Scientist: The target is phosphoglycolate phosphatase from Pseudomonadota: MRKTIIWDLDNTLYFETEEYKNKLNEATAAAAIKEFNVPLDFKEATKKVKESYATYRDGLEIFSREYGIPHKDLYVSYHNYKSELVKTIAPYEGLLENLKSLQCPQYVFSTSSKDICEKILKHIGLYDFFTDKFYSVEDFDVYKKNESPDVYTRLCQTIGINPQECIFVDDSYSNLDFAKQCGMTTIRIYYGNNSAKDMPFIDSAYKGIEECIAGLKKDYGC

The starting design is a 63-residue minibinder: MSERMEELFERFREAAEERGVDLEDREAAKFLQGMLNGGADPEDAEDFDIMLAGTERYVEERR

A model of the two together, with the target as the first chain:
């Protein structure tokens, strides 16, 4: 009866600082102009990134919809830039030992490209722990985790487990909603004063990774 | 200062209703999180209007 934990990577196994997020958003706006020739100035492109996140929960989609740029091309460009920022990530101290203390099987599932997932996992000291246990949306020929419950079902099929046996941990309301529709147990990680709004598709919420691991042990028998 | 998600939720919901957009709580929460992740400042009137324009687009695309 032991459940399987599926961890989001970004802003879950490491913290995304405001500076880190801002640099990625600025890079998206700059790339739209310089790489993809969108006829906007930087201020206008920045507003489009904001609108894209508000509407589609990612900074890329609006450029695909309004300017006909294939989302995959935006995704590749985004991850080339993200690759340069991986070195700025501050690993959580003691996280590997805390993960090893959990009694449940553990996997990673991320919107980040496969090579970026590997690079981040190596940088934060978790690659050996998650060898052959990390997946990207690219493994399923998609570029998002928030389009339908299908990708979560396909992940579970690949692992060889039922969704009802899974605990999905993520900071994103959109991702958690689709994971719940698939039948997973859903846990939200939150930070700072951005406290959880109780939603019917979130089974538990914890403030940060340490409280989440403690909650997995106490409330889920891991 | 990132005051209460509840207060922002109510402001957003009220403004959306004034524009004829009726959002369920789950969708409003997703918009607010997206706004913040995109670097928008909910206290900035221009950024708040961007978020509202996004709700109109979202509703239109789901018809």
């Amino acid at each position: 009866m032991r459940k399987t934990i599926i961890w989001d990577l970004d802003n879950t196994l490491y913290f995304e600082t405001e500076e880190y997020k801002n640099k990625l958003n600025e890079a998206t706006a700059a790339a739209a102009i310089k790489e993809f020739n969108v006829p906007l100035d930087f201020k206008e492109a920045t507003k489009k990134v904001k609108e894209s996140y508000a509407t589609y929960r990612d900074g890329l989609e609006i450029f695909s919809r309004e300017y006909g740029i294939p989302h995959k091309d935006l995704y590749v460009s985004y991850h080339n830039y993200k690759s340069e920022l991986v070195k700025t990530i501050a690993p959580y101290e003691g996280l590997l030992e805390n993960l090893k203390s959990l009694q449940c099987p553990q996997y990673v599932f991320s919107t980040s490209s496969k090579d970026i997932c590997e690079k981040i996992l190596k940088h934060i000291g978790l690659y050996d722990f998650f060898t052959d246990k990390f997946y990207s949306v690219e493994d399923f020929d998609v570029y998002k985790k928030n389009e339908s419950p299908d990708v979560y079902t396909r992940l579970c099929q690949t692992i060889g487990i039922n969704p009802q046996e899974c605990i999905f941990v993520d900071d994103s309301y959109s991702n958690l909603d689709f994971a719940k529709q698939c039948g997973m147990t859903t846990i939200r990680i939150y930070y700072g004063n951005n406290s959880a709004k109780d939603m019917p598709f979130i089974d538990s919420a914890y403030k940060g990774i340490e409280e989440c691991i403690a909650g997995l042990k106490k409330d889920y028998g891991c | 200062m990132s005051e209460r998600m509840e207060e922002l939720f109510e402001r957003f919901r009220e403004a959306a209703e004034e524009r004829g957009v009726d959002l369920e709580d789950r969708e409003a929460a997703k918009f607010l999180q997206g706004m913040l992740n995109g670097g928008a400042d909910p206290e900035d009137a221009e950024d708040f209007d961007i978020m509202l324009a996004g709700t109109e687009r979202y509703v239109e695309e789901r018809r």

Where does it sit?

Colleague: Every structure and binding outcome here is a computational prediction, not a measurement. Binder helix 2 lies across target Ala54, Thr55, Arg57, Tyr173 and Asp177. Helix 3 pairs charges with target Lys47, Lys50, Arg65 and Glu66, while helix 1 touches target Asn194 and Lys197.

Scientist: Is the G34A, Y58W mutant likely to gain or lose affinity?

Colleague: Likely to gain, and it becomes the parent. Binder Gly34 and Tyr58 only graze the target, whereas Ala34 rests against target Arg57 and Trp58 against target Thr55. Both add packing, and alanine also favors a helix, so either could be responsible.

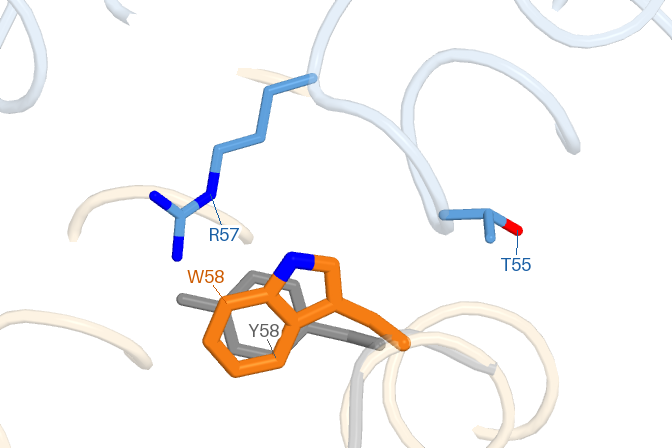
Y58W beside target Thr55 and Arg57, with the old side chain gray, the new one orange and target residues blue. The close-ups each come from a single predicted structure, whose polar contacts are dashed; some don't hold up in repeat predictions, and the text doesn't count them.

Scientist: Should I expect R4K with G39A to change binding?

Colleague: Yes, much for the worse in the prediction. Binder position 4 makes no lasting contact either way. Ala39 brushes the target much as glycine does, but nearby binder Asn37 loses its hydrogen bonds to target Lys21 and Asn25. The loop may need glycine's flexibility.

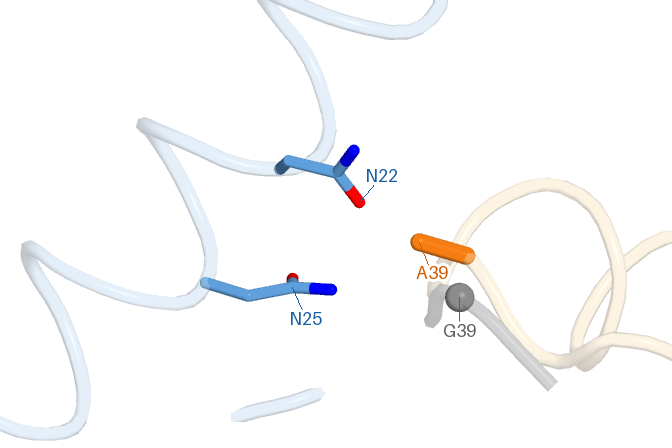
G39A beside target Asn22 and Asn25.

Scientist: Is K30L with G39A a downgrade from the parent?

Colleague: Yes, a large predicted downgrade. Binder Lys30 forms a salt bridge with target Asp177 and lies against Arg57, Tyr173 and Ser174; leucine here keeps only Ser174. But G39A is present again, so leucine may not be the cause.

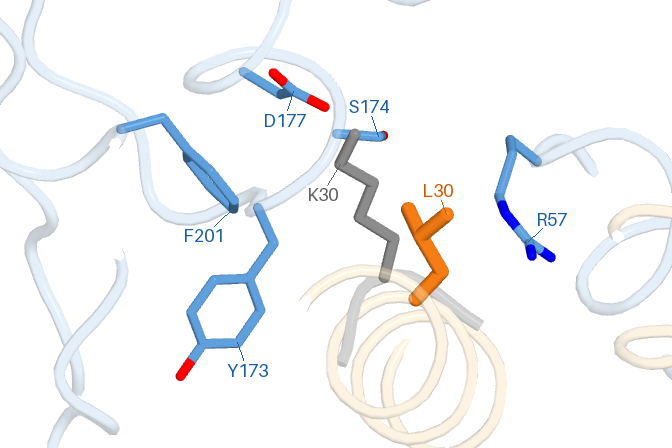
K30L among target Arg57, Tyr173, Ser174 and Asp177.

Scientist: Would R26Y, A29V and Q33E make binding worse or better?

Colleague: Worse, as modelled. Binder Tyr26 still touches target Phe201 but lacks arginine's salt bridge to Asp177. Binder Glu33 loses glutamine's hydrogen bond to the target Asp171 backbone, plausibly because a carboxylate cannot donate one. Binder Val29 keeps alanine's partners.

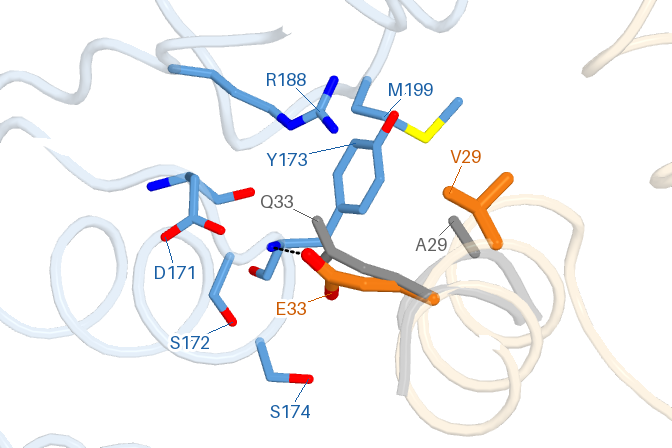
Q33E and A29V near target Asp171, Ser172, Tyr173 and Met199.

Scientist: Does the E27L, A34L mutant gain or lose affinity?

Colleague: It loses a great deal of predicted affinity. Binder Leu27 gives up the salt bridge to target Arg57. Binder Leu34 still touches that arginine, but binder Lys30 no longer does, suggesting that the added bulk disturbs the patch.

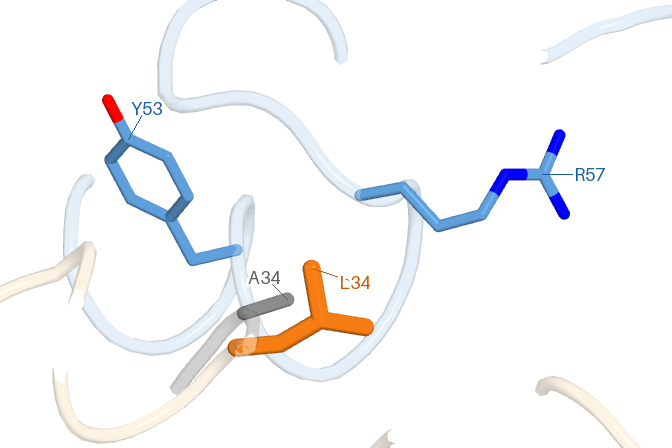
A34L beside target Tyr53 and Arg57.

Scientist: If the parent acquires D25A and F31Y, which way does binding move?

Colleague: Sharply downward, most likely. Binder position 25 skims target Met199 either way. Binder Phe31 covers target Ala54, Thr55 and Arg57, while tyrosine retains only Arg57. Its hydroxyl may fit poorly there.

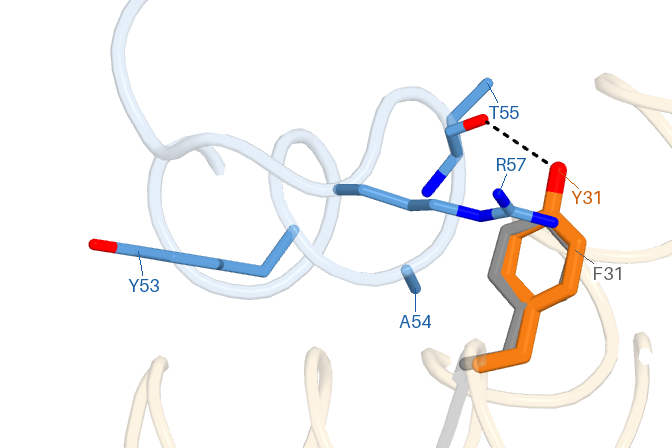
F31Y beside target Ala54, Thr55 and Arg57.

Scientist: Is E27W with I50A likely to gain or lose affinity?

Colleague: Likely to lose heavily. The mutant has no reliable placement, so its contacts are unknown. In the parent, Glu27 pairs with target Arg57, and Ile50 nestles among target Lys47, Lys50 and Glu51. Alanine may be too short to reach their hydrocarbon stems.

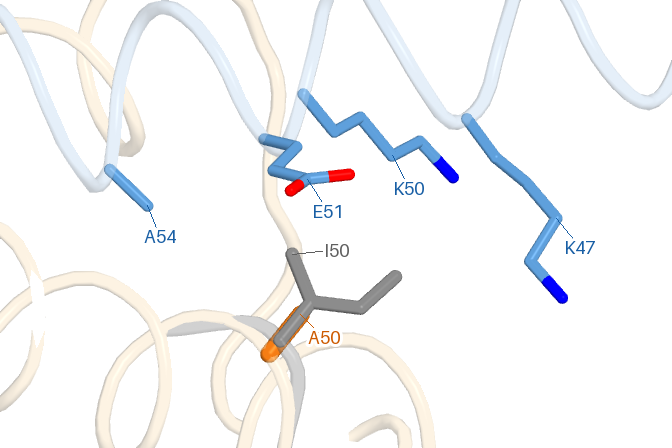
I50A overlaid on the parent's pose, near target Lys47, Lys50 and Glu51.

Scientist: Should E10Y with A34R leave binding intact?

Colleague: No, it is predicted to become far weaker. Binder Tyr10 gains a hydrogen bond to target Lys197, and binder Arg34 one to target Ser174. However, Arg34 puts positive charge beside target Arg57, which loses its bridge to binder Glu27. Repulsion may outweigh the new bonds.

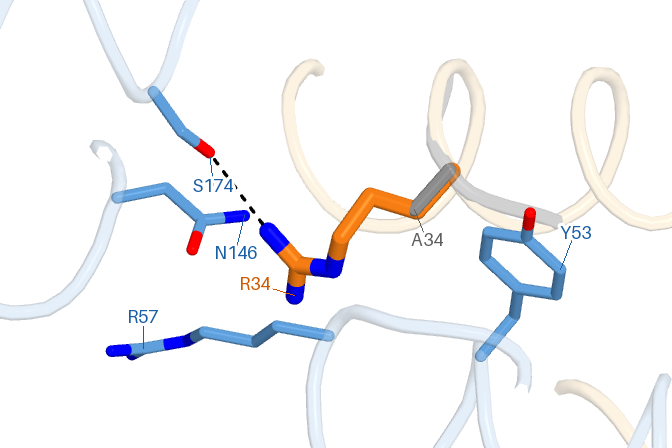
A34R beside target Tyr53, Arg57 and Ser174.

Scientist: Should N37Y with E46D count as a downgrade?

Colleague: No, the prediction is essentially a lateral move, and the parent stays. Binder Tyr37 trades a hydrogen bond to target Lys21 for one to Glu16 and adds packing, including against target Tyr53. The shorter binder Asp46 loses the bridge to target Lys47. These effects may cancel.

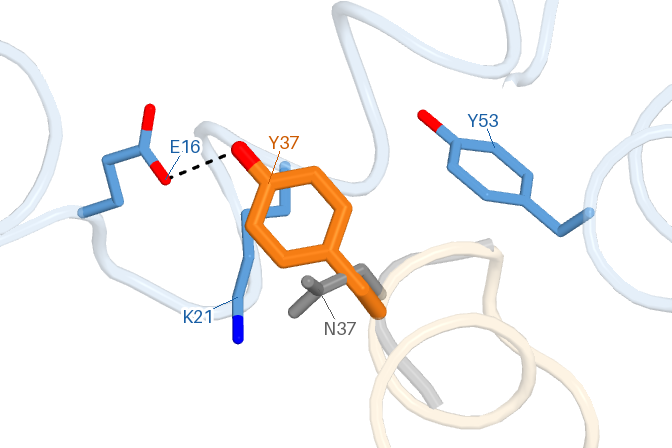
N37Y among target Glu16, Lys21 and Tyr53.

Scientist: Would A29V, A40M and D49E make binding worse or better?

Colleague: Better, by prediction, and all three carry forward. Binder Ala40 hardly reaches target Lys50, while methionine lies against both Lys50 and Ala54. Binder Val29 stays on target Tyr173 and Met199, and binder position 49 has no stable contact. Added nonpolar surface plausibly helps, though no swap is isolated.

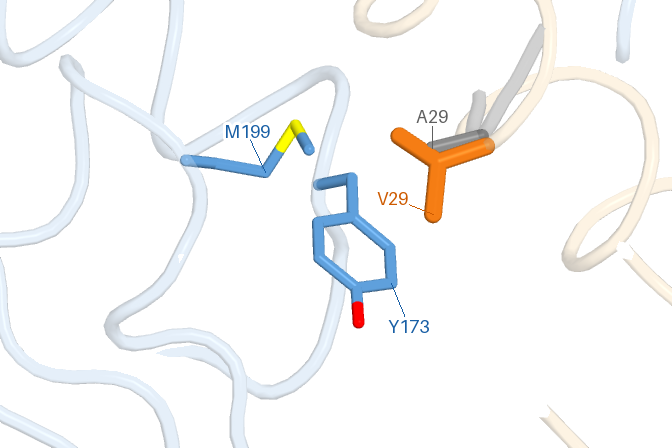
A29V beside target Tyr173 and Met199.

Scientist: Does the D25S, I50V, R57W mutant gain or lose affinity?

Colleague: It is predicted to lose greatly, with no dependable pose. The binder's own Arg57 hydrogen-bonds to target Tyr56 and pairs with target Glu66, a charge tryptophan cannot match. Valine also trims binder Ile50, and either loss could matter. Binder Asp25 is marginal in the parent's interface.

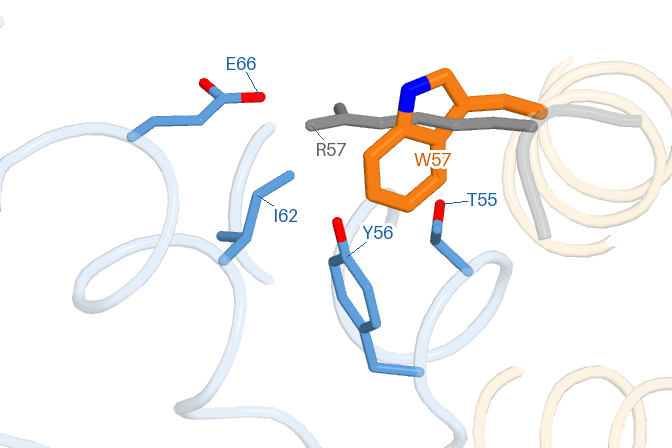
R57W overlaid on the parent's pose, near target Thr55, Tyr56 and Glu66.

Scientist: With E27Q and G38L, where does binding go?

Colleague: Far downward, most likely. Neutral binder Gln27 loses the bridge to target Arg57. Binder Leu38 adds packing against target Asn25, Lys50 and Tyr53, yet binder Phe31 comes off target Ala54 and Thr55. Leucine may wedge apart surfaces that glycine lets meet.

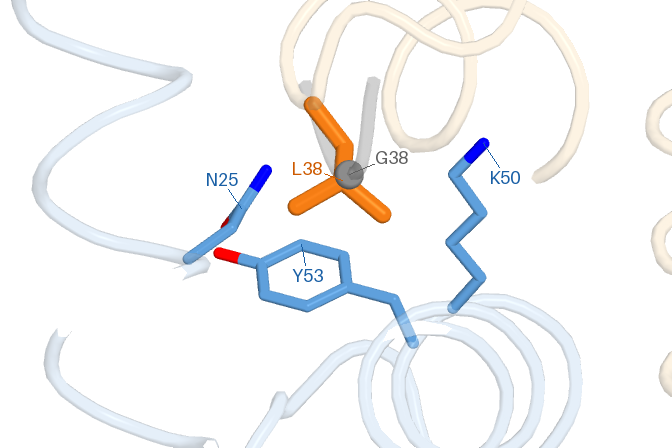
G38L among target Asn25, Lys50 and Tyr53.

Scientist: Is A34P with R57K likely to gain or lose affinity?

Colleague: Likely to lose. Binder Lys57 keeps the bridge to target Glu66 but drops the hydrogen bond to Tyr56. Binder Pro34 still touches target Arg57, but binder Lys30 and Phe31 shed contacts, perhaps because proline distorts helix 2.

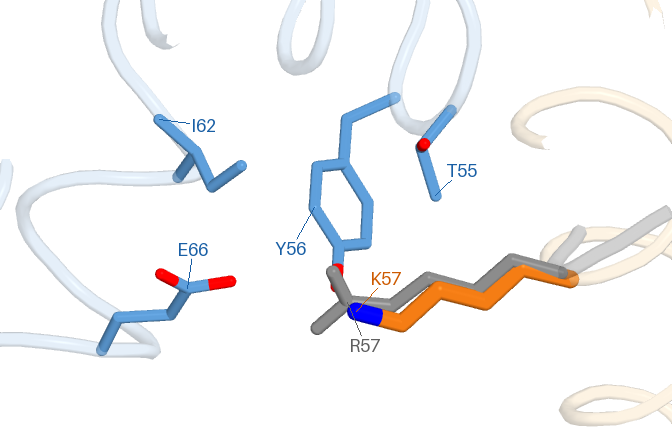
R57K beside target Thr55, Tyr56 and Glu66.

Scientist: Should I expect R26V with F31Q to change binding?

Colleague: Yes, expect it to be much worse, with the placement uncertain. Valine cannot reproduce binder Arg26's bridge to target Asp177, and glutamine lacks the ring that binder Phe31 spreads over target Ala54, Thr55 and Arg57. Helix 2 probably loses its footing.

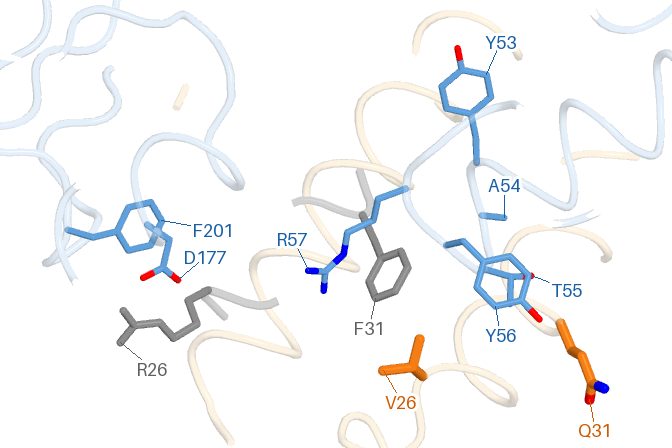
F31Q and R26V overlaid on the parent's pose, near target Ala54, Thr55, Arg57, Asp177 and Phe201.

Scientist: Is Q33P with G54F a downgrade?

Colleague: Yes, a severe computed downgrade, without a trustworthy pose. Proline removes the amide through which binder Gln33 bonds to the backbone of target Asp171 and Tyr173. Binder Gly54 sits near target Ala54 and Thr55, where phenylalanine may not fit.

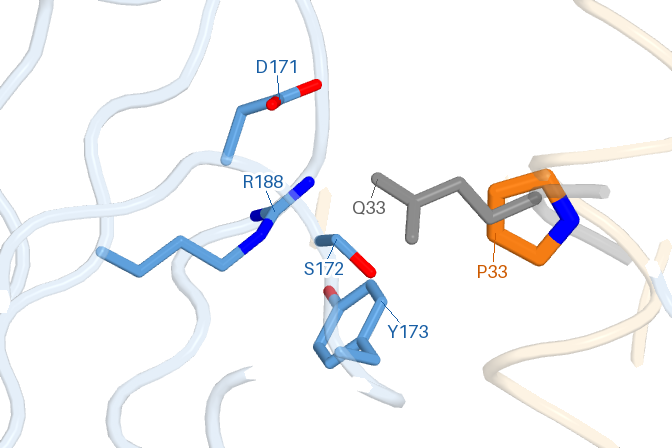
Q33P overlaid on the parent's pose, near target Asp171, Ser172 and Tyr173.

Scientist: Would E6A, K30N and A34V make binding worse or better?

Colleague: Far worse, as modelled. Binder Asn30 keeps only target Ser174 among lysine's partners. Binder Val34 adds target Tyr53, but binder Glu27 and Phe31 lose contacts, so valine may crowd the site. Binder position 6 stays out of the interface.

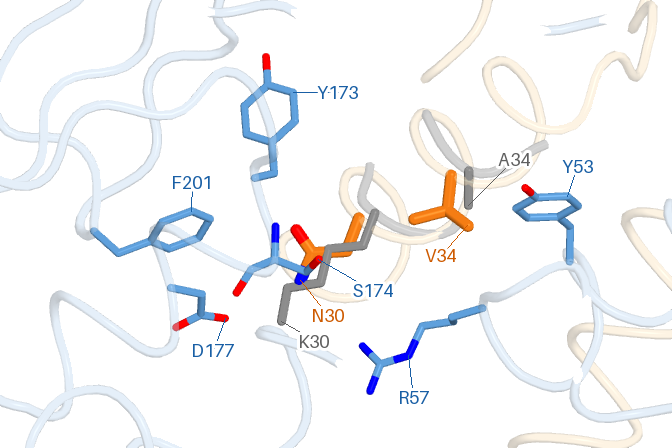
K30N and A34V near target Tyr53, Arg57, Ser174 and Asp177.

Scientist: Does the E27N, A34Q, E46K mutant gain or lose affinity?

Colleague: Predicted affinity falls steeply, and no clear pose remains to explain why. Possibly binder Asn27 misses the charge pairing with target Arg57, binder Gln34 crowds that same arginine, or binder Lys46 repels target Lys47.

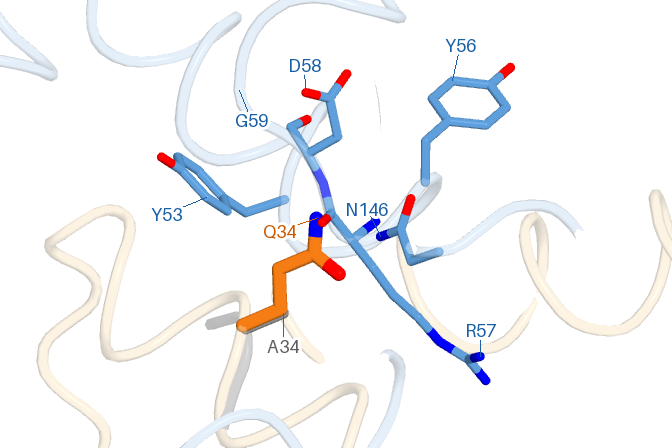
A34Q overlaid on the parent's pose, near target Tyr53, Tyr56 and Arg57.

Scientist: If the parent acquires K30L and R62N, which way does binding move?

Colleague: Upward, most likely, and both swaps are kept. Binder Leu30 forfeits the bridge to target Asp177 but fits against Arg57, Tyr173, Ser174 and now Phe201. It also removes a positive charge beside target Arg57, although binder Glu27 loses its bridge there. Binder position 62 has no persistent contact, making leucine the likelier contributor. The earlier K30L loss may reflect G39A or the different parent.

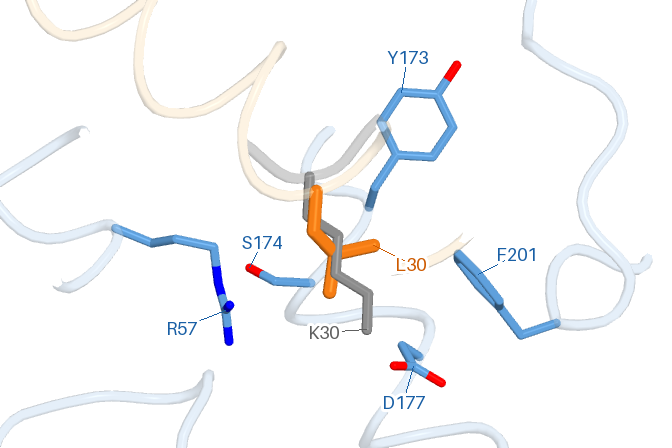
K30L among target Arg57, Tyr173, Ser174, Asp177 and Phe201.

Scientist: Which design is best overall?

Colleague: That mutant, which is predicted to bind far better than the start. It carries A29V, K30L, G34A, A40M, D49E, Y58W and R62N: MSERMEELFERFREAAEERGVDLEDREAVLFLQAMLNGGMDPEDAEDFEIMLAGTERWVEENR

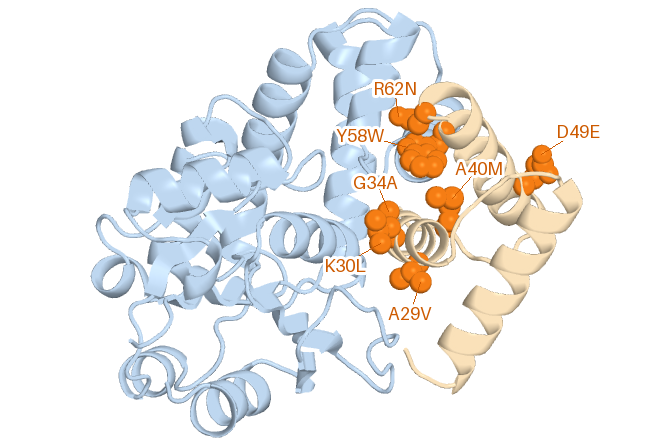
The final complex, with the target pale blue, the binder pale orange and side chains that differ from the start as orange spheres.

Scientist: What does this target want from a binder?

Colleague: The predictions favor closely fitted nonpolar side chains: binder Val29 and Leu30 against target Tyr173, and binder Phe31, Ala34, Met40, Ile50 and Trp58 along the target stretch from Lys47 to Arg57. Around these, they favor specific polar partners: binder Gln33 for the target backbone, binder Arg26 and Arg57 for target Asp177 and Glu66, and binder acids at 46, 47 and 61 for target Lys47, Lys50 and Arg65.

They disfavor anything larger than alanine at binder position 34, replacing Phe31, shrinking Ile50, filling in glycines 38, 39 or 54, proline in helix 2, and positive charge beside target Arg57. Because every mutant combines swaps, each single-position preference remains an inference.